Designing a minibinder against a DUF4019 domain-containing protein

The target was a DUF4019 domain-containing protein from Alphaproteobacteria.

Target sequence: MQSVRQPLGRPSSRTFQSVMQTKTLPGAPAGDYQIIQFQTRFANKPNAVETVVLSREQAYWRVSGYFIR

Starting binder sequence: EVSLSEVLKEIFSSGEDDKEAEIPLSEISEEDKDRLPEIFAFELLDYFDNYDIDDDDIRAVSIDVQEDEEKGTLKIRVSFKKIN

All structures and binding outcomes described here were predicted by computation, and none was measured in an experiment.

The first variant changed Glu38 to Leu, Phe40 to Glu and Leu44 to Phe in the starting binder, the initial baseline. On the target, Glu38 had touched Phe16, Phe40 had rested on Leu54 and Val63, and Leu44 had grazed Val63. With these replacements applied, predicted binding was greatly reduced. Leu38 added the target's Phe38 and Phe44 settled on its Val63, but Glu40 touched only Trp61, and a backbone hydrogen bond to the target's Val63 disappeared. Putting a charge beside a hydrophobic patch may have outweighed the gains.

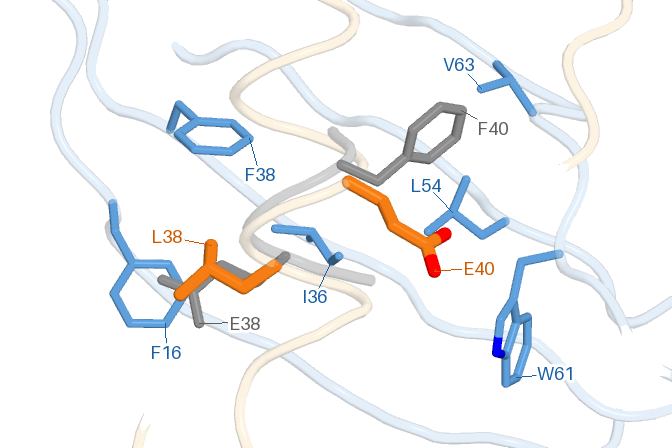
Glu38 to Leu and Phe40 to Glu near the target's Phe16, Leu54 and Val63, with old side chains gray, new ones orange and target residues blue. In every panel, a dashed line is a polar contact in that particular model; the text counts only contacts that most of the models share.

Next came Pro37 to Leu and Ile63 to Val. Pro37, in the binder's second helix, had touched the target's Gln34 and Trp61; Ile63, in its second strand, had packed against Trp61 and shared a backbone hydrogen bond with it. Computationally, this variant bound more favorably than the baseline, and both replacements were carried forward. Leu37 kept proline's partners and reached the target's Leu54, while the binder's Val63 retained only the hydrogen bond. Fuller hydrophobic coverage by leucine plausibly helped, although the two replacements were not tested separately.

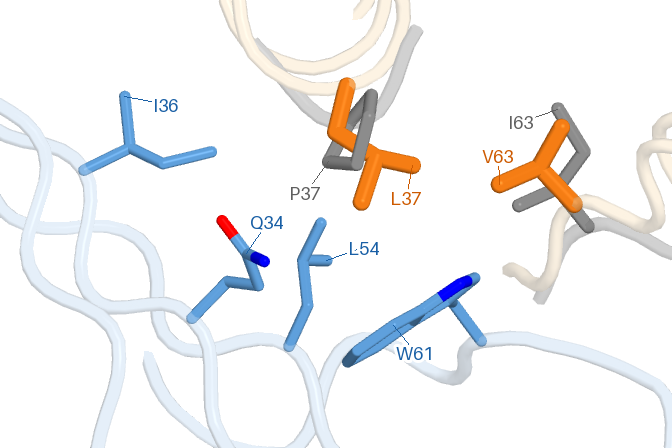
Pro37 to Leu and Ile63 to Val near the target's Gln34, Leu54 and Trp61.

Phe40 to Trp, Ala41 to Phe and Ile58 to Leu followed. On the target, Phe40 had touched Leu54, Ala41 had sat against Ile36, Phe38 and Val52, and Ile58 had met Val63 and Tyr66. Predicted binding deteriorated sharply. Phe41 gained contacts, but Trp40 had no stable partner, Leu58 kept only Tyr66, and the binder's Leu45 lost the target's Glu50 and Val52. A ring in place of alanine's methyl group may have propped the helix away.

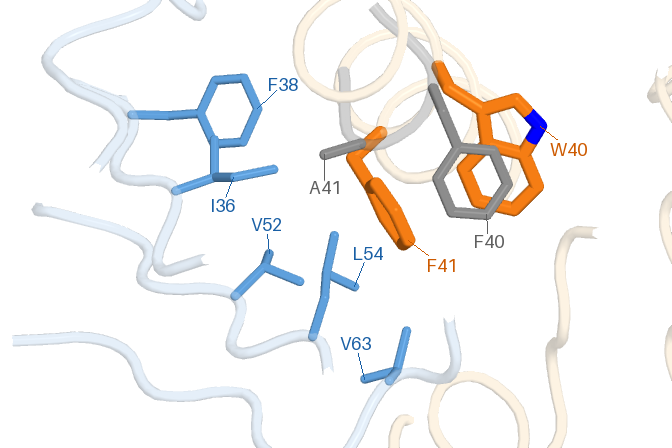
Ala41 to Phe and Phe40 to Trp near the target's Ile36, Phe38, Val52 and Leu54.

Another variant combined Asp55 to Asn, Ile58 to Leu and Val61 to Glu. Asp55 had hydrogen bonded to the target's Ser3 and touched Val4, Ile58 had lain on the target's Val63 and Tyr66, and Val61 had paired backbones with that same valine. These replacements were expected to lower affinity substantially. Glu61 preserved the pairing, but Asn55 only brushed the target's Gln2 and Leu58 made no lasting contact, suggesting a loosened binder loop.

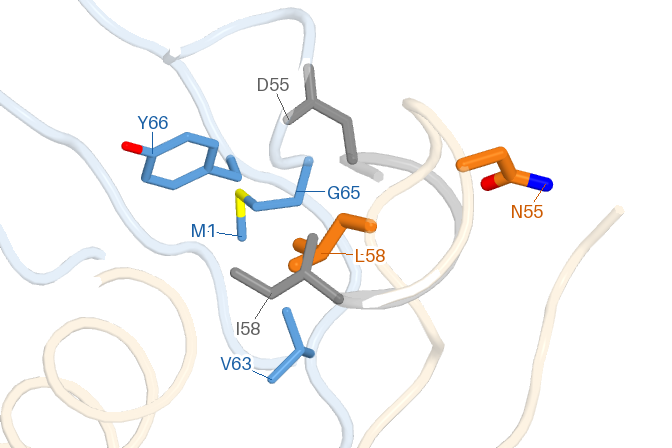
Asp55 to Asn and Ile58 to Leu near the target's Val63 and Tyr66, with the old binder laid onto the new pose.

Ala41 to Tyr was tried with Asp54 to Val and Arg59 to Glu. Ala41 had occupied the target's Ile36, Phe38 and Val52 patch, while the two loop residues had made only glancing contacts. The variant's predicted binding was judged much worse than the baseline's. Tyr41 lay on the target's Val52, Leu54 and Val63, and the binder's Leu37, Phe40 and Leu45 each lost a partner. Crowding at position 41 again seemed likely.

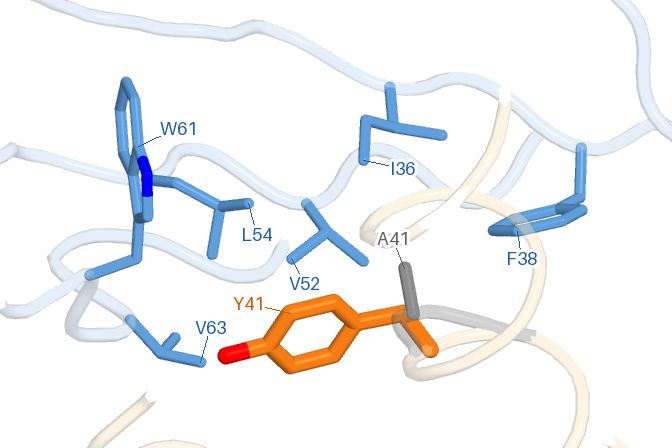
Ala41 to Tyr near the target's Ile36, Phe38, Val52, Leu54 and Val63.

Ile53 to Leu and Asp64 to Pro altered residues that had, respectively, skimmed the target's Arg5 and leaned on its Tyr60. Against the target, this form was predicted to perform worse than the baseline. Leu53 gained a backbone hydrogen bond to Arg5 and Pro64 still touched Tyr60, so the contacts did not explain the result. Proline's constrained backbone may have suited the strand poorly.

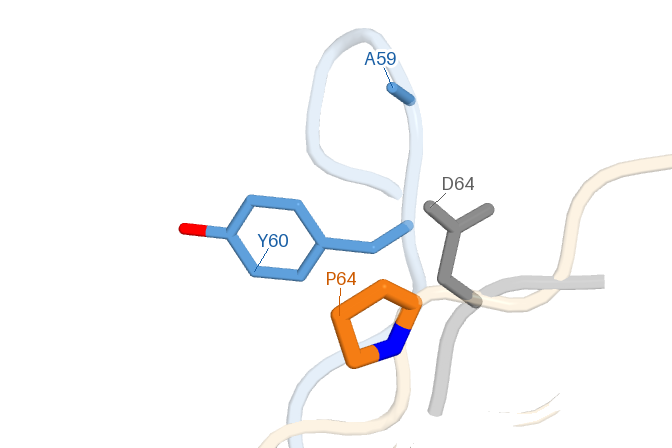
Asp64 to Pro beside the target's Ala59 and Tyr60.

The next pair was Asp54 to Tyr and Ser62 to Thr. Asp54 had hardly reached the target's Met1 and Gln2, and Ser62 had rested against its Tyr60 and Arg62. With both applied, predicted binding was roughly maintained, and the baseline was kept. Thr62 held serine's partners, as might be expected of a similar side chain. Tyr54 packed on the target's Met1, without evident benefit.

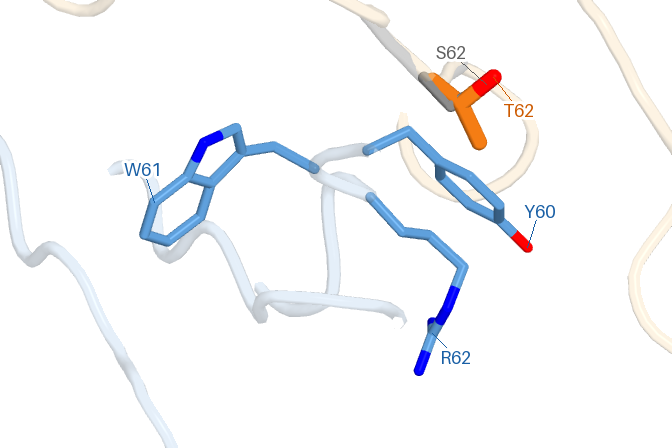
Ser62 to Thr beside the target's Tyr60, Trp61 and Arg62.

Leu37 to Met, Phe40 to Leu and Ile83 to Met were made together. On the target, Leu37 had spanned Gln34, Leu54 and Trp61, Phe40 had also touched Leu54, and Ile83 had grazed Arg62. Computationally, this binder compared very unfavorably with the baseline. Met37 no longer reached Leu54, and neither Leu40 nor Met83 held a contact. Uncovering the target's Leu54 from both sides was a likely cost.

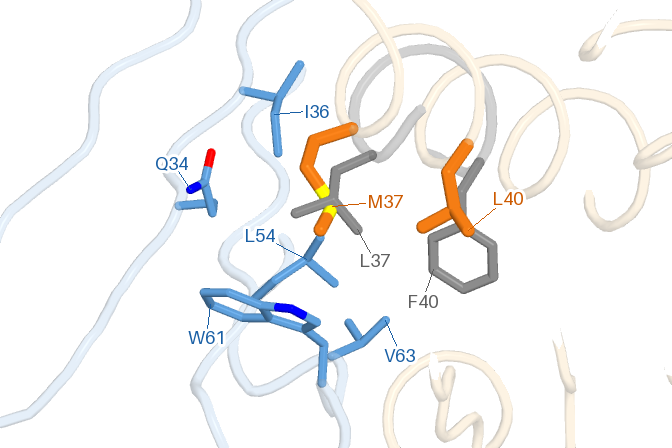
Leu37 to Met and Phe40 to Leu around the target's Gln34, Leu54 and Trp61.

Leu37 to Glu was then paired with Asp54 to Ser. Leu37 had covered the target's Gln34, Leu54 and Trp61, whereas Asp54 had been peripheral. Modelled binding declined relative to the baseline. Glu37 kept those partners and added a salt bridge to the target's Arg56; Ser54 made no steady contact. The bridge may not have repaid the cost of taking a carboxylate out of water and placing it against hydrophobic side chains.

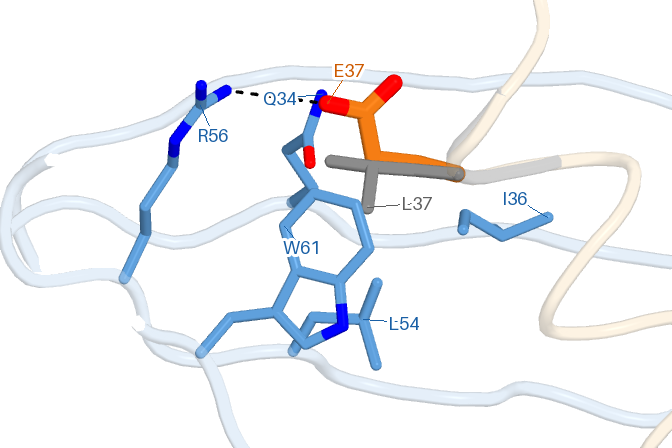
Leu37 to Glu near the target's Leu54, Arg56 and Trp61.

A further variant carried Leu37 to Lys, Leu45 to Trp and Lys81 to Met. Leu37 had lain by the target's Leu54 and Trp61, Leu45 had nestled among its Arg14, Phe38, Glu50, Val52 and Tyr66, and Lys81 had lacked a stable partner. The combination was expected to lower affinity severely. No reliable binding arrangement emerged, so new contacts could not be read. Either charge at 37 or bulk at 45 could have been responsible.

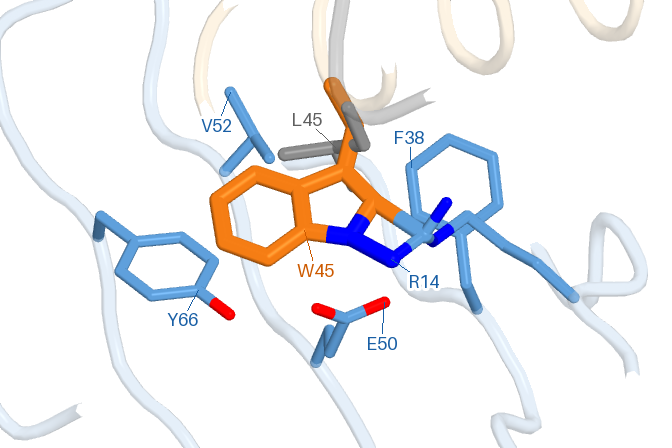
Leu45 to Trp among the target's Arg14, Phe38, Glu50, Val52 and Tyr66.

Asp49 to Met, Ile53 to Lys and Ile58 to Val came next. On the target, Asp49 had formed salt bridges with Arg5 and Arg14 and touched Pro11, Ile53 had brushed Arg5, and Ile58 had met Val63 and Tyr66. Predicted binding was judged far worse. The binder shifted, the salt bridges vanished, and Lys53 and Val58 found no steady partners. Removing an acid and adding a base near the target's arginines probably contributed.

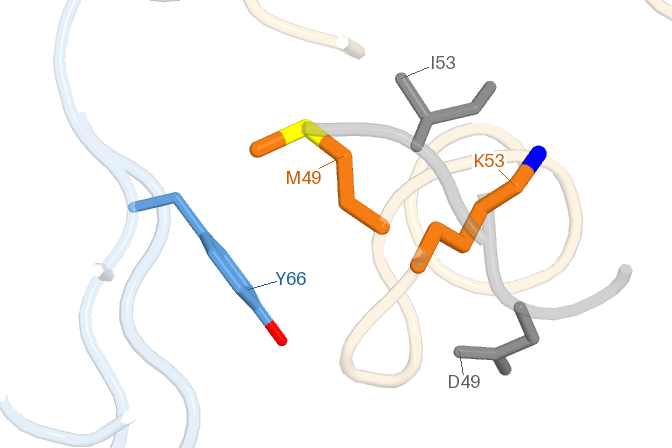
Asp49 to Met and Ile53 to Lys with the target's Tyr66, the old binder laid onto the new pose.

Phe42 to Leu, Leu45 to Ile and Asp49 to Asn changed three helix residues that had all contacted the target's Arg14, the first two also touching Phe38. This form was predicted to perform far below the baseline. Its placement on the target was too uncertain to interpret. Though individually conservative, the replacements together removed a ring, moved a side-chain branch and neutralized a charge, perhaps too much for one site.

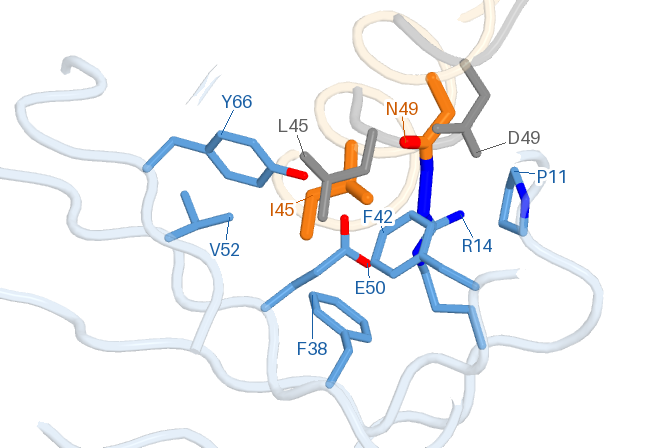
Leu45 to Ile and Asp49 to Asn near the target's Pro11, Arg14, Phe38 and Tyr66.

Leu45 to Tyr was combined with Phe48 to Leu and Arg59 to Leu. Leu45 had filled the site between the target's Phe38 and Tyr66, while Phe48 had skimmed its Arg5 and Arg59 its Arg62 to Ser64 stretch. With these applied, predicted binding was heavily reduced. Again the complex could not be modelled with confidence. An oversized ring at 45 was a plausible but unproven cause.

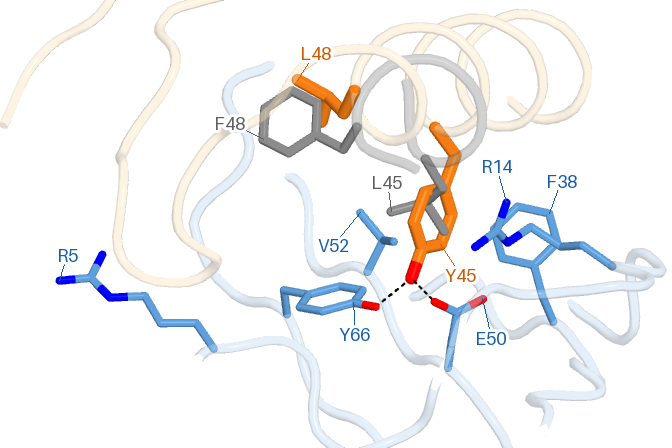
Leu45 to Tyr and Phe48 to Leu near the target's Arg5, Arg14, Phe38 and Tyr66.

Asp18 to Glu, Phe48 to Lys and Ala60 to Gly involved residues with little previous contact, only Phe48 grazing the target's Arg5. Computationally, this binder bound more favorably than the baseline, and all three replacements were carried forward. Lys48 packed against the target's Tyr66, Gly60 formed a backbone hydrogen bond with its Val63, and Glu18 made no steady contact. The binder's Phe40 and Asp55 also gained the target's Val63 and Tyr66, respectively, though Asp49 lost its bridge to Arg5. Lysine's long aliphatic stem and glycine's flexibility may both have improved the fit.

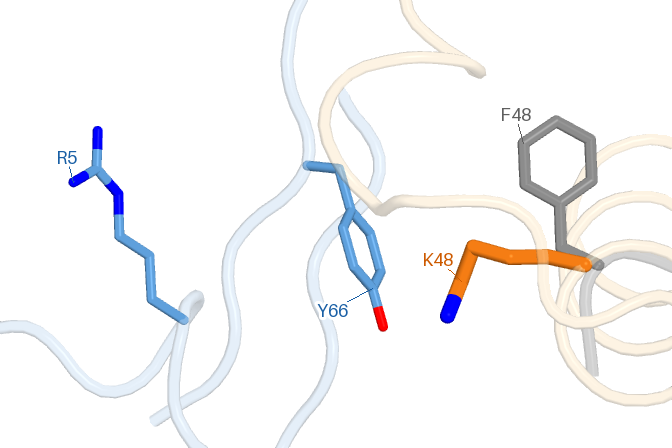
Phe48 to Lys near the target's Arg5 and Tyr66.

The new baseline received Phe42 to Val, Leu45 to Phe and Lys48 to Glu. On the target, Phe42 had touched Arg14 and Phe38, Leu45 those two plus Glu50, Val52 and Tyr66, and Lys48 only Tyr66. Modelled binding deteriorated markedly. The binder moved, with Val42 losing Arg14 and Phe45 losing Glu50 and Val52. Glu48 formed a salt bridge with the target's Arg5 and Phe45 a backbone hydrogen bond to it, which apparently could not offset the disturbed packing.

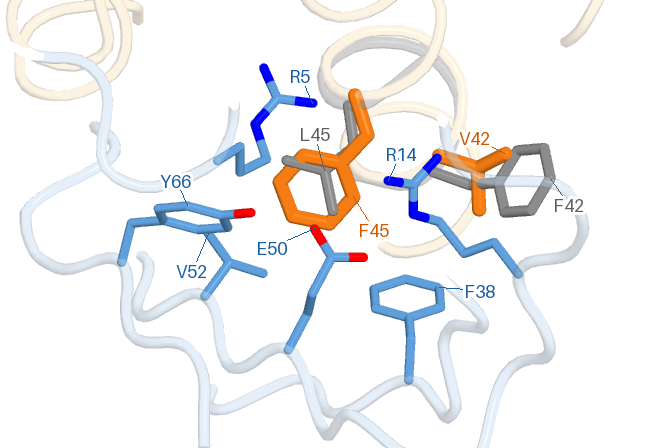
Leu45 to Phe and Phe42 to Val near the target's Arg14, Phe38, Val52 and Tyr66.

Asp46 to Asn and Asp64 to Ser removed two acids, the first having brushed the target's Arg14 and the second having rested on its Tyr60. The pair was expected to leave affinity essentially intact, and was not adopted. Asn46 hydrogen bonded to Arg14, while Ser64 kept Tyr60 and bonded to the backbone of the target's Ala59. These bonds may merely have replaced bonds to water.

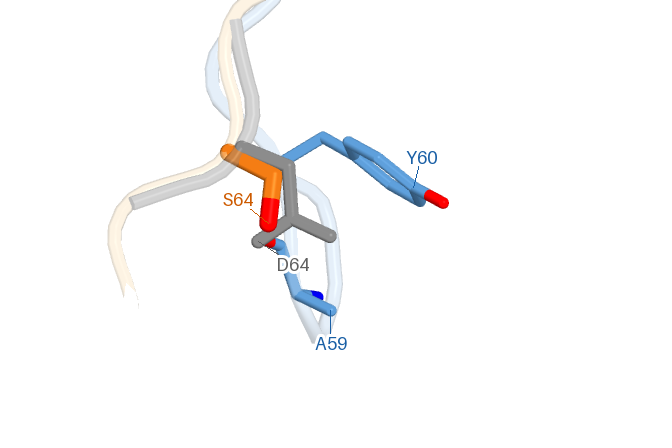
Asp64 to Ser beside the target's Ala59 and Tyr60.

Arg35 to Met was tested with Leu45 to Phe. Arg35 had grazed the target's Phe16, and Leu45 had occupied its usual site around Phe38, Val52 and Tyr66. The variant's predicted binding was judged much worse. Both new residues retained the old contacts, but the binder's Ala41 lost the target's Ile36 and Val52. The larger ring may have lifted the neighboring helix turn off the surface.

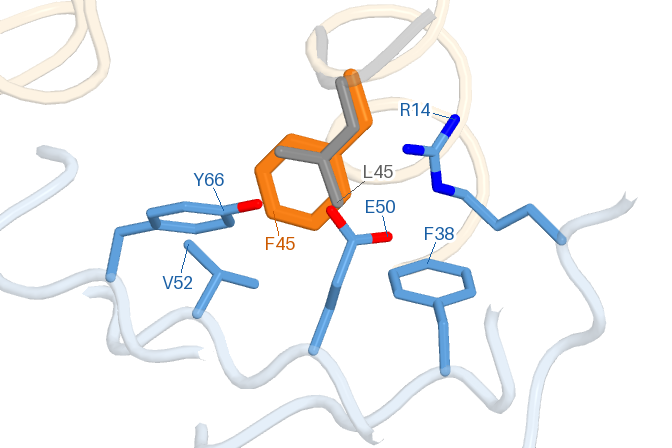
Leu45 to Phe among the target's Arg14, Phe38, Glu50, Val52 and Tyr66.

The best design overall carried Asp18 to Glu, Pro37 to Leu, Phe48 to Lys, Ala60 to Gly and Ile63 to Val. It was predicted to bind far better than the starting binder, with a confidently modelled interface.

Final binder sequence: EVSLSEVLKEIFSSGEDEKEAEIPLSEISEEDKDRLLEIFAFELLDYKDNYDIDDDDIRGVSVDVQEDEEKGTLKIRVSFKKIN

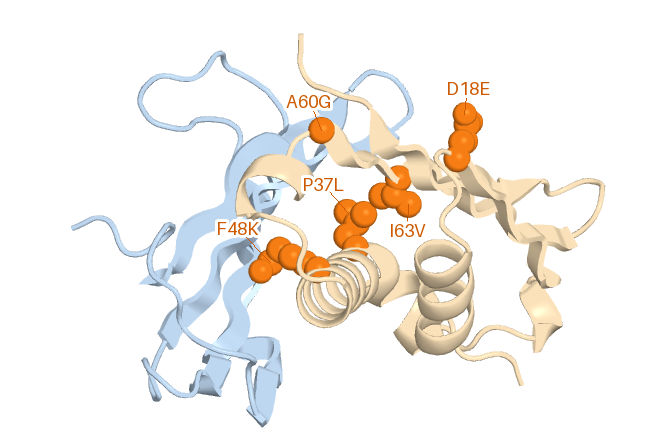
The final complex, with the target pale blue, the binder pale orange and side chains that differ from the start as orange spheres.

The predictions favored a helix fitted closely onto the target's hydrophobic strand surface, though replacements always came in groups, so each preference remains an inference. Binder positions 37 and 40 were best served by leucine and phenylalanine over the target's Leu54, position 41 by a small alanine against Ile36, Phe38 and Val52, position 42 by phenylalanine on Arg14 and Phe38, and position 45 by leucine between Phe38 and Tyr66. An acidic Asp49 complemented the target's Arg14, while the binder's Lys48 and Ile58 lay against Tyr66. Alongside the helix, the binder's Gly60, Val61 and Val63 paired backbones with the target's Val63 and Trp61, and small polar side chains were tolerated at binder positions 62 and 64.

The predictions disfavored variants with aromatic rings at binder positions 41 or 45, charges at 37 or 40, a neutral residue at 49, smaller side chains at 40 or 42, leucine or valine at 58, or proline at 64. Extra salt bridges and hydrogen bonds brought no predicted gain when the helix's hydrophobic fit suffered.